User: My target is a bacterial DUF2249 domain-containing protein, possibly a single domain of it, and my binder is a nanobody.

Target: MQLIPENAQKVDVEGATVDFYKFEKDGITYYAFDTSRCGPPEPMVNAMAGLKLITAPNVKLIMINHKMPMGLLNKIEENYDIEKEELPDGRVKLVFSYRPGKSEEANLNDSSCHG

Starting nanobody: QVQLQESGGGLVQAGGSLRLSCAASGRTSSIKVMGWYRQAPGKEREFVATIWGFDITYYADSVKGRFTISRDNAKNTVYLQMNSLKPEDTAVYYCAANVKPRGSGSSFEASAVDYWGQGTQVTVSS

Predicted structure:
């Protein structure tokens, strides 16, 4: 996994179903996870768990997935700055960054049923 | 270490509704996902619906739009609201829970389920 440094620390993340890894680079704290071998809805579950960690501009989340997660993006794209990259092997890499004034408005705990 | 108890099954006319409940007890804080499977006579147990962290839900195509899964964390209880019931929905409905993180996409396959309830019968008459 060359996208996640070999010296990254495995960390427990509340609500996650895959392993998360933490590393630092150029004063930025990164959390990274890979759901490319997961079926729905695990990519969204783990992304939501990871997004709760982005509370400041010096924290970023890296998501590696088998395809562009359109359901996730439709839900939270207005709340974060998101860099998107198609990898040579066909997977996608997304890097989520804090967006002042917008990230605080993200509904990461919304109920799926409105009643 | 986790016990699951279903309730709310019964007999209902086609087009009708039922609400199933699954109460979890024991080490419930370790549960990552809960859901429902069903098994009709002579068939394999099939996935119906799951609810994950952040109230993210997922449904089998055969029930999408008719069934709604929800959760009351204060009661450690998951519900399955079943509307527009059809005779094909007749089955024993099993509550399921998974407490182990999986590094693959099979974390809620029937063979990977950590805990099952005893089942509740739903019969939909034509």
């Amino acid at each position: 996994m060359q996208l996640i440094p070999e010296n990254a620390q495995k960390v427990d993340v509340e609500g996650a179903t895959v392993d998360f890894y933490k590393f630092e680079k150029d004063g930025i704290t990164y959390y990274a996870f890979d759901t490319s071998r997961c079926g729905p809805p695990e990519p969204m579950v783990n992304a939501m768990a990871g997004l709760k960690l982005i509370t400041a501009p010096n924290v970023k989340l890296i998501m590696i997935n088998h395809k562009m997660p359109m359901g996730l993006l439709n839900k939270i794209e207005e709340n974060y700055d998101i860099e998107k990259e198609e990898l040579p092997d066909g997977r996608v890499k997304l890097v989520f960054s804090y967006r002042p004034g917008k990230s605080e408005e993200a509904n990461l705990n919304d109920s799926s049923c409105h009643g | 270490q986790v016990q699951l108890q279903e309730s709310g099954g019964g007999l209902v006319q086609a087009g009708g509704s039922l609400r199933l409940s699954c109460a979890a007890s024991g080490r419930t804080s370790s549960i990552k996902v809960m859901g429902w499977y069903r098994q009709a006579p002579g068939k394999e147990r099939e996935f119906v619906a799951t609810i994950w962290g952040f109230d993210i839900t997922y449904y089998a195509d055969s029930v999408k739009g008719r069934f709604t899964i929800s959760r009351d964390n204060a009661k450690n209880t998951v519900y399955l609201q079943m509307n527009s019931l059809k005779p094909e929905d007749t089955a024993v409905y099993y509550c399921a829970a998974n407490v182990k993180p999986r590094g693959s996409g099979s974390s809620f396959e029937a063979s990977a389920v950590d805990y099952w309830g005893q089942g509740t019968q739903v019969t939909v008459s034509s």

What is the site like?

Reply: It combines a helical surface, including target E42, M44, V45 and M48, with loops around T17 and R37 to P41. In the nanobody, numbered sequentially rather than by an antibody scheme, CDR2 residues W52, F54, I56 and Y58 cover the helix and neighboring prolines, while CDR3 meets the loops and target E42. All structures here are computed, and each mutation's effect is inferred from the predicted interface, not measured.

User: With the starting design as the reference, what do D55R, T57N, R102K and G105A do?

Reply: They rank far lower, so the reference stays. Binder R102 and G105 originally form backbone hydrogen bonds with target T17 and R37, D55 grazes target N109 and S111, and T57 has no lasting contact. The variant cannot be placed reliably, leaving the cause unresolved.

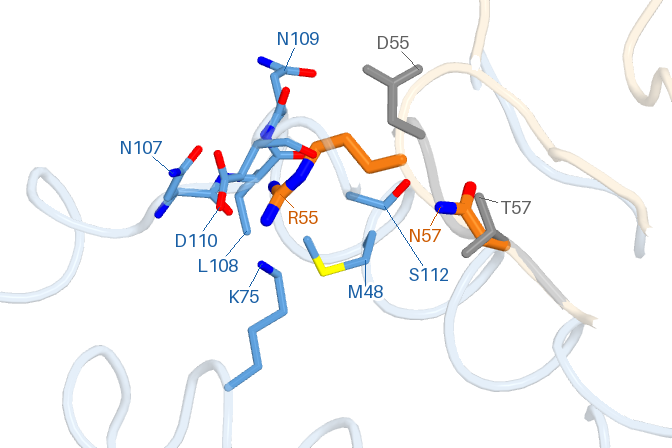
D55R and T57N overlaid on the earlier pose near target N109 and D110, with old side chains gray, new ones orange and target residues blue. Dashes in these pictures mark polar contacts in a single prediction; a bond that most other predictions lack is treated as absent in the text.

User: What about G105L with F108H?

Reply: This pair is predicted to stabilize the complex and becomes the reference. Binder H108 hydrogen-bonds to the backbone of target P40, which phenylalanine's side chain cannot do. L105 gives up glycine's backbone bond to target R37 and only brushes E42. The new bond may outweigh that loss, though neither mutation is isolated.

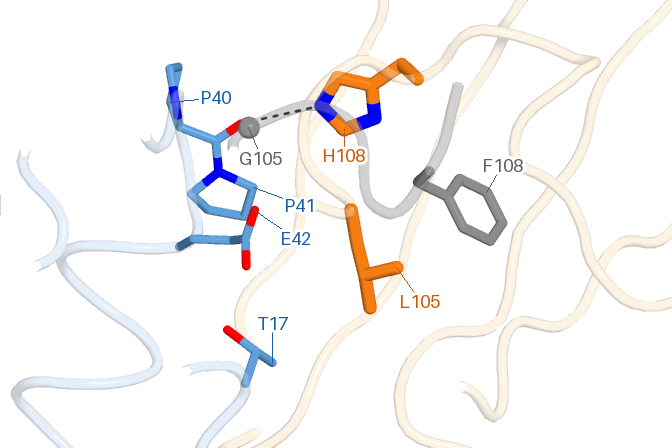
G105L and F108H near target P40, P41 and E42, with the old binder overlaid on the new pose.

User: And Y58W with H108K?

Reply: The calculation disfavors them. Binder W58 rests against target P40 and P41 as tyrosine does, but K108 loses histidine's hydrogen bond, a plausible source of the decline.

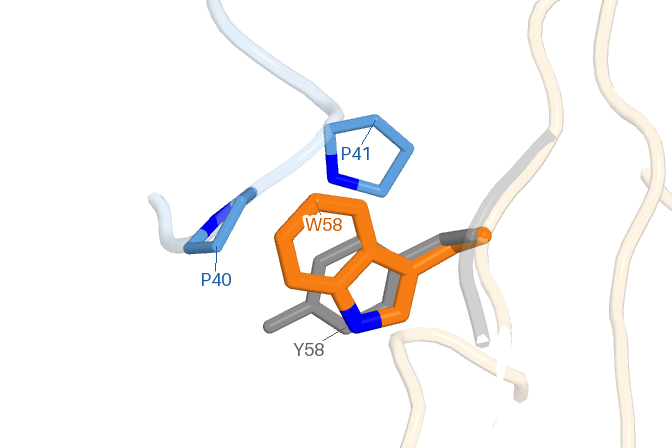
Y58W beside target P40 and P41.

User: How do R102H and L105Y fare?

Reply: They rank lower. In the reference, binder R102 forms a salt bridge with target D19, albeit near the like-charged K10. H102 merely skims target E42, and Y105 trades a faint contact with E42 for one with R37. Losing the charge pair may be the cost.

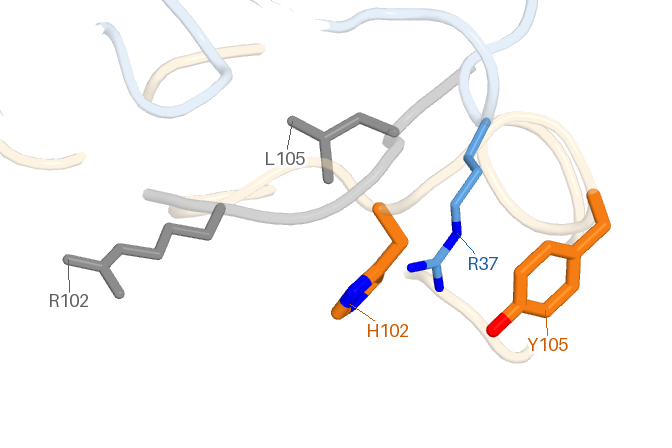
R102H and L105Y near target R37, with the old binder overlaid on the new pose.

User: What happens with D55R and S104D?

Reply: They are predicted to destabilize the complex greatly. Binder D55 lightly touches target D110 to S112, and S104 lightly touches target R37, C38 and E42. Although the new charges might seem to complement D110 and R37, no dependable pose emerges.

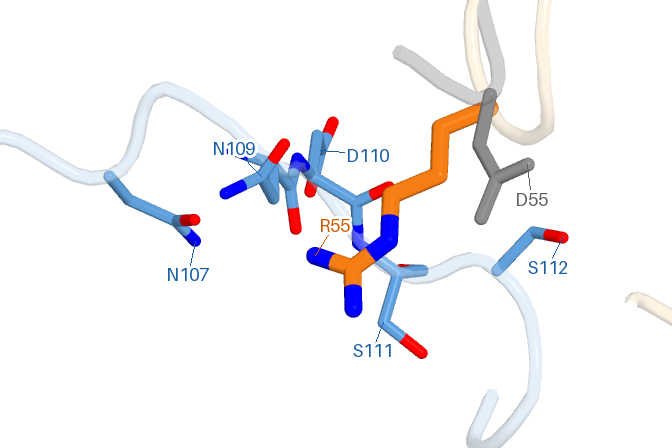
D55R overlaid on the earlier pose near target D110, S111 and S112.

User: And D55Y, G103Y, S104V and L105F?

Reply: This round is strongly disfavored. All four original residues make only glancing contacts, the CDR3 trio around target E42. Bulkier replacements might crowd the site or reshape the loop, but the variant's placement is too uncertain to tell.

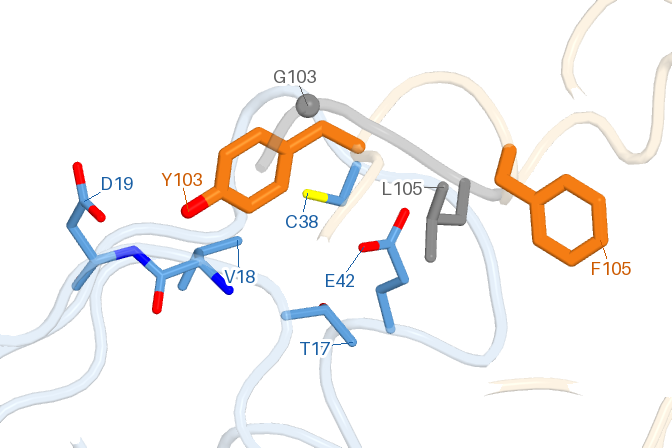
G103Y and L105F overlaid on the earlier pose near target T17, C38 and E42.

User: What do D55N and S104A give?

Reply: The ranking is essentially unchanged, and the reference stays. Binder N55 still grazes target D110 and S111, while A104 loses serine's light contacts. Target S111 gains a backbone hydrogen bond with binder F54 and packing with I56, without evident net benefit.

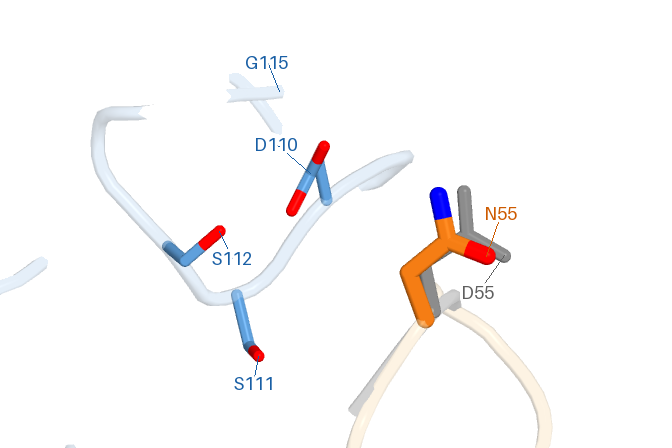
D55N beside target D110, S111 and S112.

User: How about F54I with Y58V?

Reply: They rank far lower. Binder F54 lies against target G15, V45, M48, A49 and K52, and Y58 covers target P40 and P41. The variant has no trustworthy pose. Smaller branched side chains remain hydrophobic, but probably cannot replace the broad face of one or both rings.

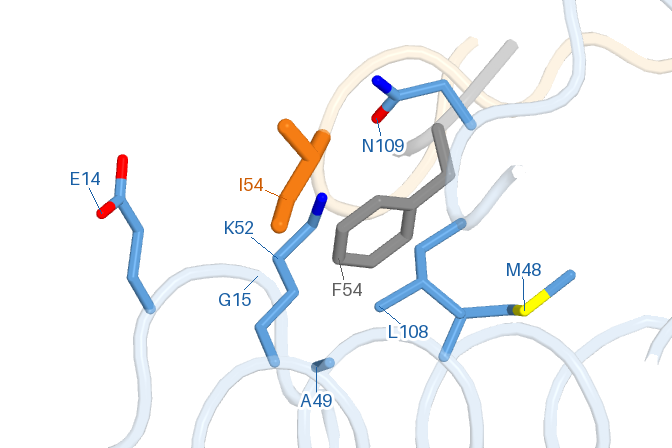
F54I among target G15, M48, A49 and K52.

User: And I56L with S104K?

Reply: A large destabilization is predicted, with no settled arrangement. Binder I56 fits against target P41, M44 and V45, where leucine's different branching may fit poorly. Alternatively, lysine may be too long for serine's place near target R37.

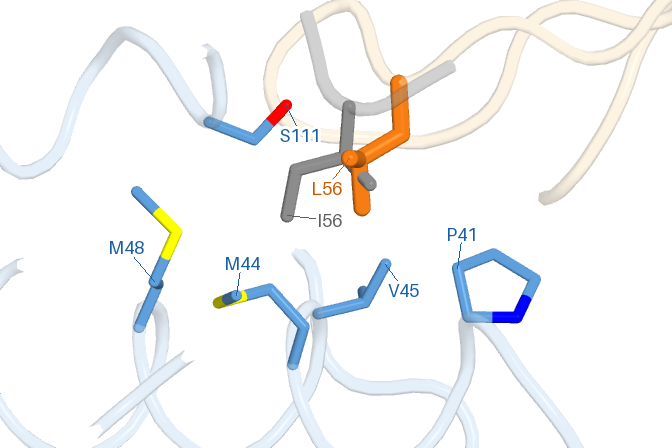
I56L beside target P41, M44 and V45.

User: What about W52F, F54H, I56L and S106Y?

Reply: The calculation strongly disfavors them and cannot position the variant with confidence. Binder W52 normally contacts target T17, P41, E42 and V45, while S106 sits against target G39 and hydrogen-bonds to E42. Altering both, along with F54 and I56, plausibly disturbs hydrophobic and polar contacts together.

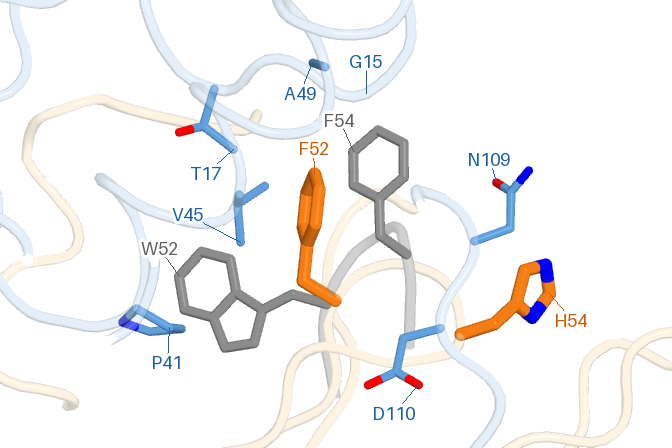
W52F and F54H overlaid on the earlier pose near target G15, T17, P41 and V45.

User: How do W52H and R102Y compare?

Reply: They rank lower. The smaller binder H52 keeps target P41 and V45 but loses T17 and E42. Y102 exchanges the salt bridge to target D19 for a slight touch on E42. Either loss could matter.

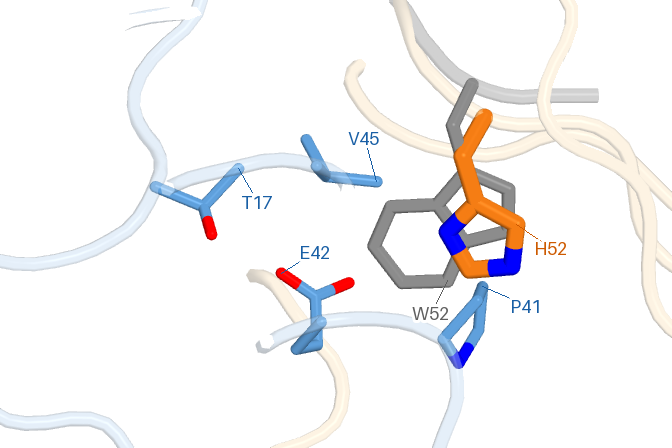
W52H beside target T17, P41, E42 and V45.

User: And Y58R, S104D, S106T and H108L?

Reply: These are predicted to destabilize the complex severely, and no reliable pose results. They remove the binder's ring on target P40 and P41 and its histidine bond to P40, and alter both serines near target E42. Their individual effects cannot be separated.

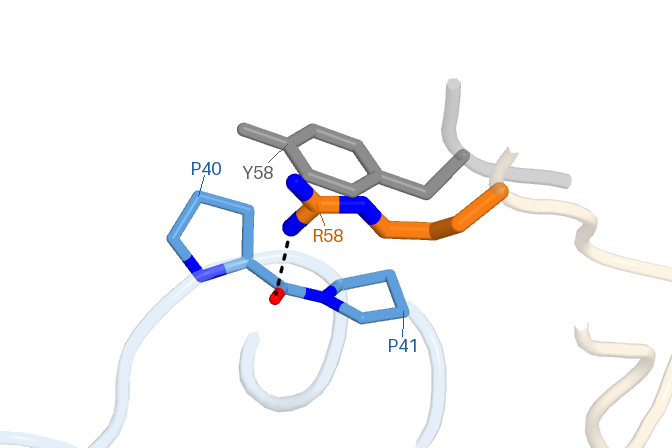
Y58R beside target P40 and P41.

User: What do P101R and S107P do?

Reply: They are favored by the calculation and join the reference. Binder R101 lies against target T17, which proline only grazes. P107 meets target G39 and E42, where serine has no persistent contact, and binder S104 gains a backbone hydrogen bond to E42. Relocating the proline may shape CDR3 to suit this surface.

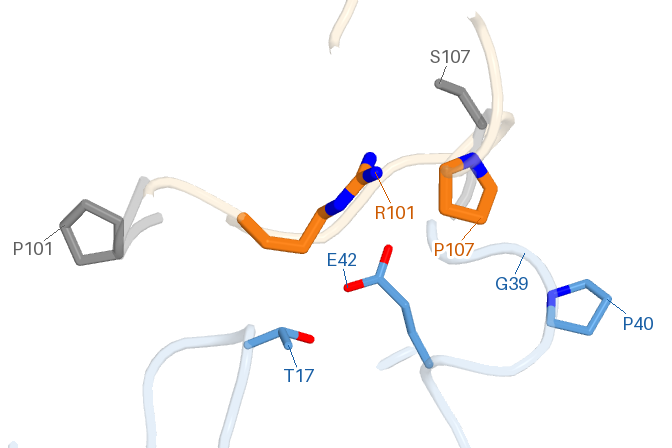
P101R and S107P near target T17, G39 and E42, with the old binder overlaid on the new pose.

User: How about W52Y with S104T?

Reply: This pair ranks far lower and is dropped. Binder Y52 keeps tryptophan's packing partners, but the backbone of T104 bonds to target R37 instead of G39 and E42. Binder G103 loses its bond to target T17, and P107 leaves target G39. Although R101 gains contacts with target D12, V13 and V18, the pattern suggests an unfavorable CDR3 shift.

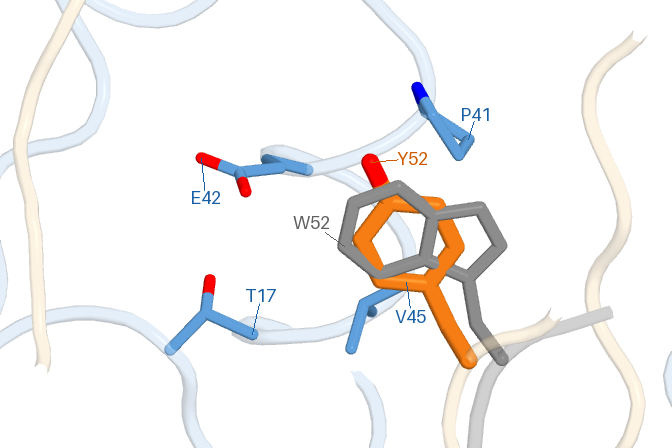
W52Y beside target T17, P41, E42 and V45.

User: And W52Y, G53A, G103P and L105R?

Reply: Together they rank higher and become the reference. Binder Y52 retains the packing and adds a hydrogen bond to target E42, while A53 newly reaches target G15. P103 swaps glycine's bond to target T17 for packing against R37. R105 keeps leucine's packing and backbone bond with R37, adding a bond to target S36's backbone and contact with H66.

Binder S104 gains a backbone bond to R37 but loses its bond to E42, and F54 leaves target V45. Closer engagement around R37 may explain the gain, though no single mutation can be credited.

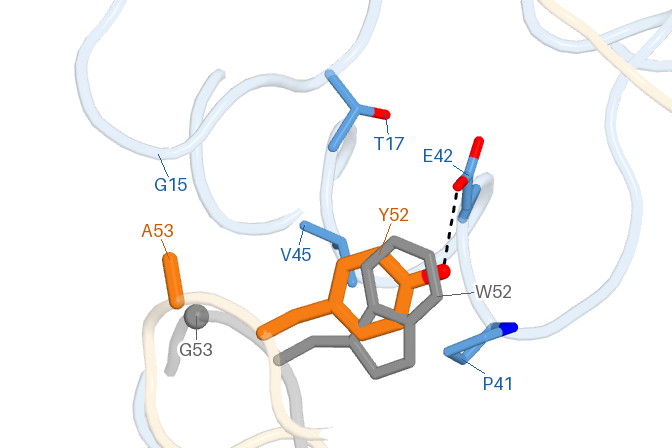
W52Y and G53A near target G15, T17, E42 and V45.

User: Which design is best overall?

Reply: This latest reference, which ranks far above the start and carries W52Y, G53A, P101R, G103P, G105R, S107P and F108H. Its interface is predicted with confidence.

Final nanobody: QVQLQESGGGLVQAGGSLRLSCAASGRTSSIKVMGWYRQAPGKEREFVATIYAFDITYYADSVKGRFTISRDNAKNTVYLQMNSLKPEDTAVYYCAANVKRRPSRSPHEASAVDYWGQGTQVTVSS

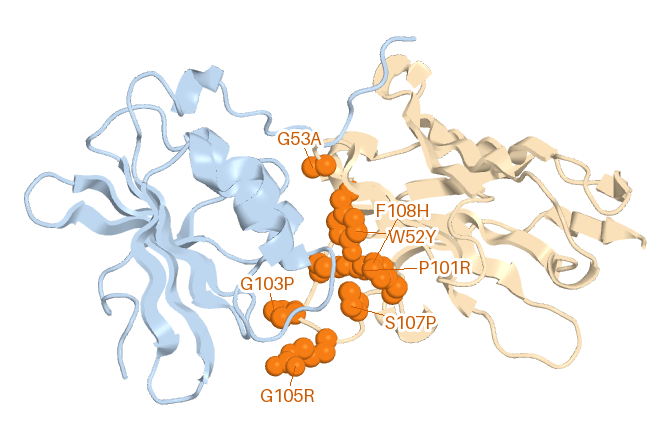
The whole final complex, with the target pale blue, the binder pale orange and side chains that differ from the start as orange spheres.

User: What does this target want from a binder?

Reply: The predictions favor a hydrophobic CDR2 face: a large aromatic at 52 over target P41 and V45, phenylalanine at 54 against M48 and A49, isoleucine at 56 beside M44, and tyrosine at 58 on the prolines. In the best design, target E42 takes a hydrogen bond from binder Y52 and a salt bridge from R101.

In CDR3, they favor prolines at 103 and 107, flanking S104 and R105, whose backbones pair with the target's R37 to G39 loop. Histidine at 108 and arginine at 102 are worth keeping, though neither has a steady final contact.

They disfavor combinations that shrink the rings at 54 and 58, put leucine at 56, place arginine or tyrosine at 55, or make 104 charged or branched. Because every round combines mutations, these preferences remain inferences.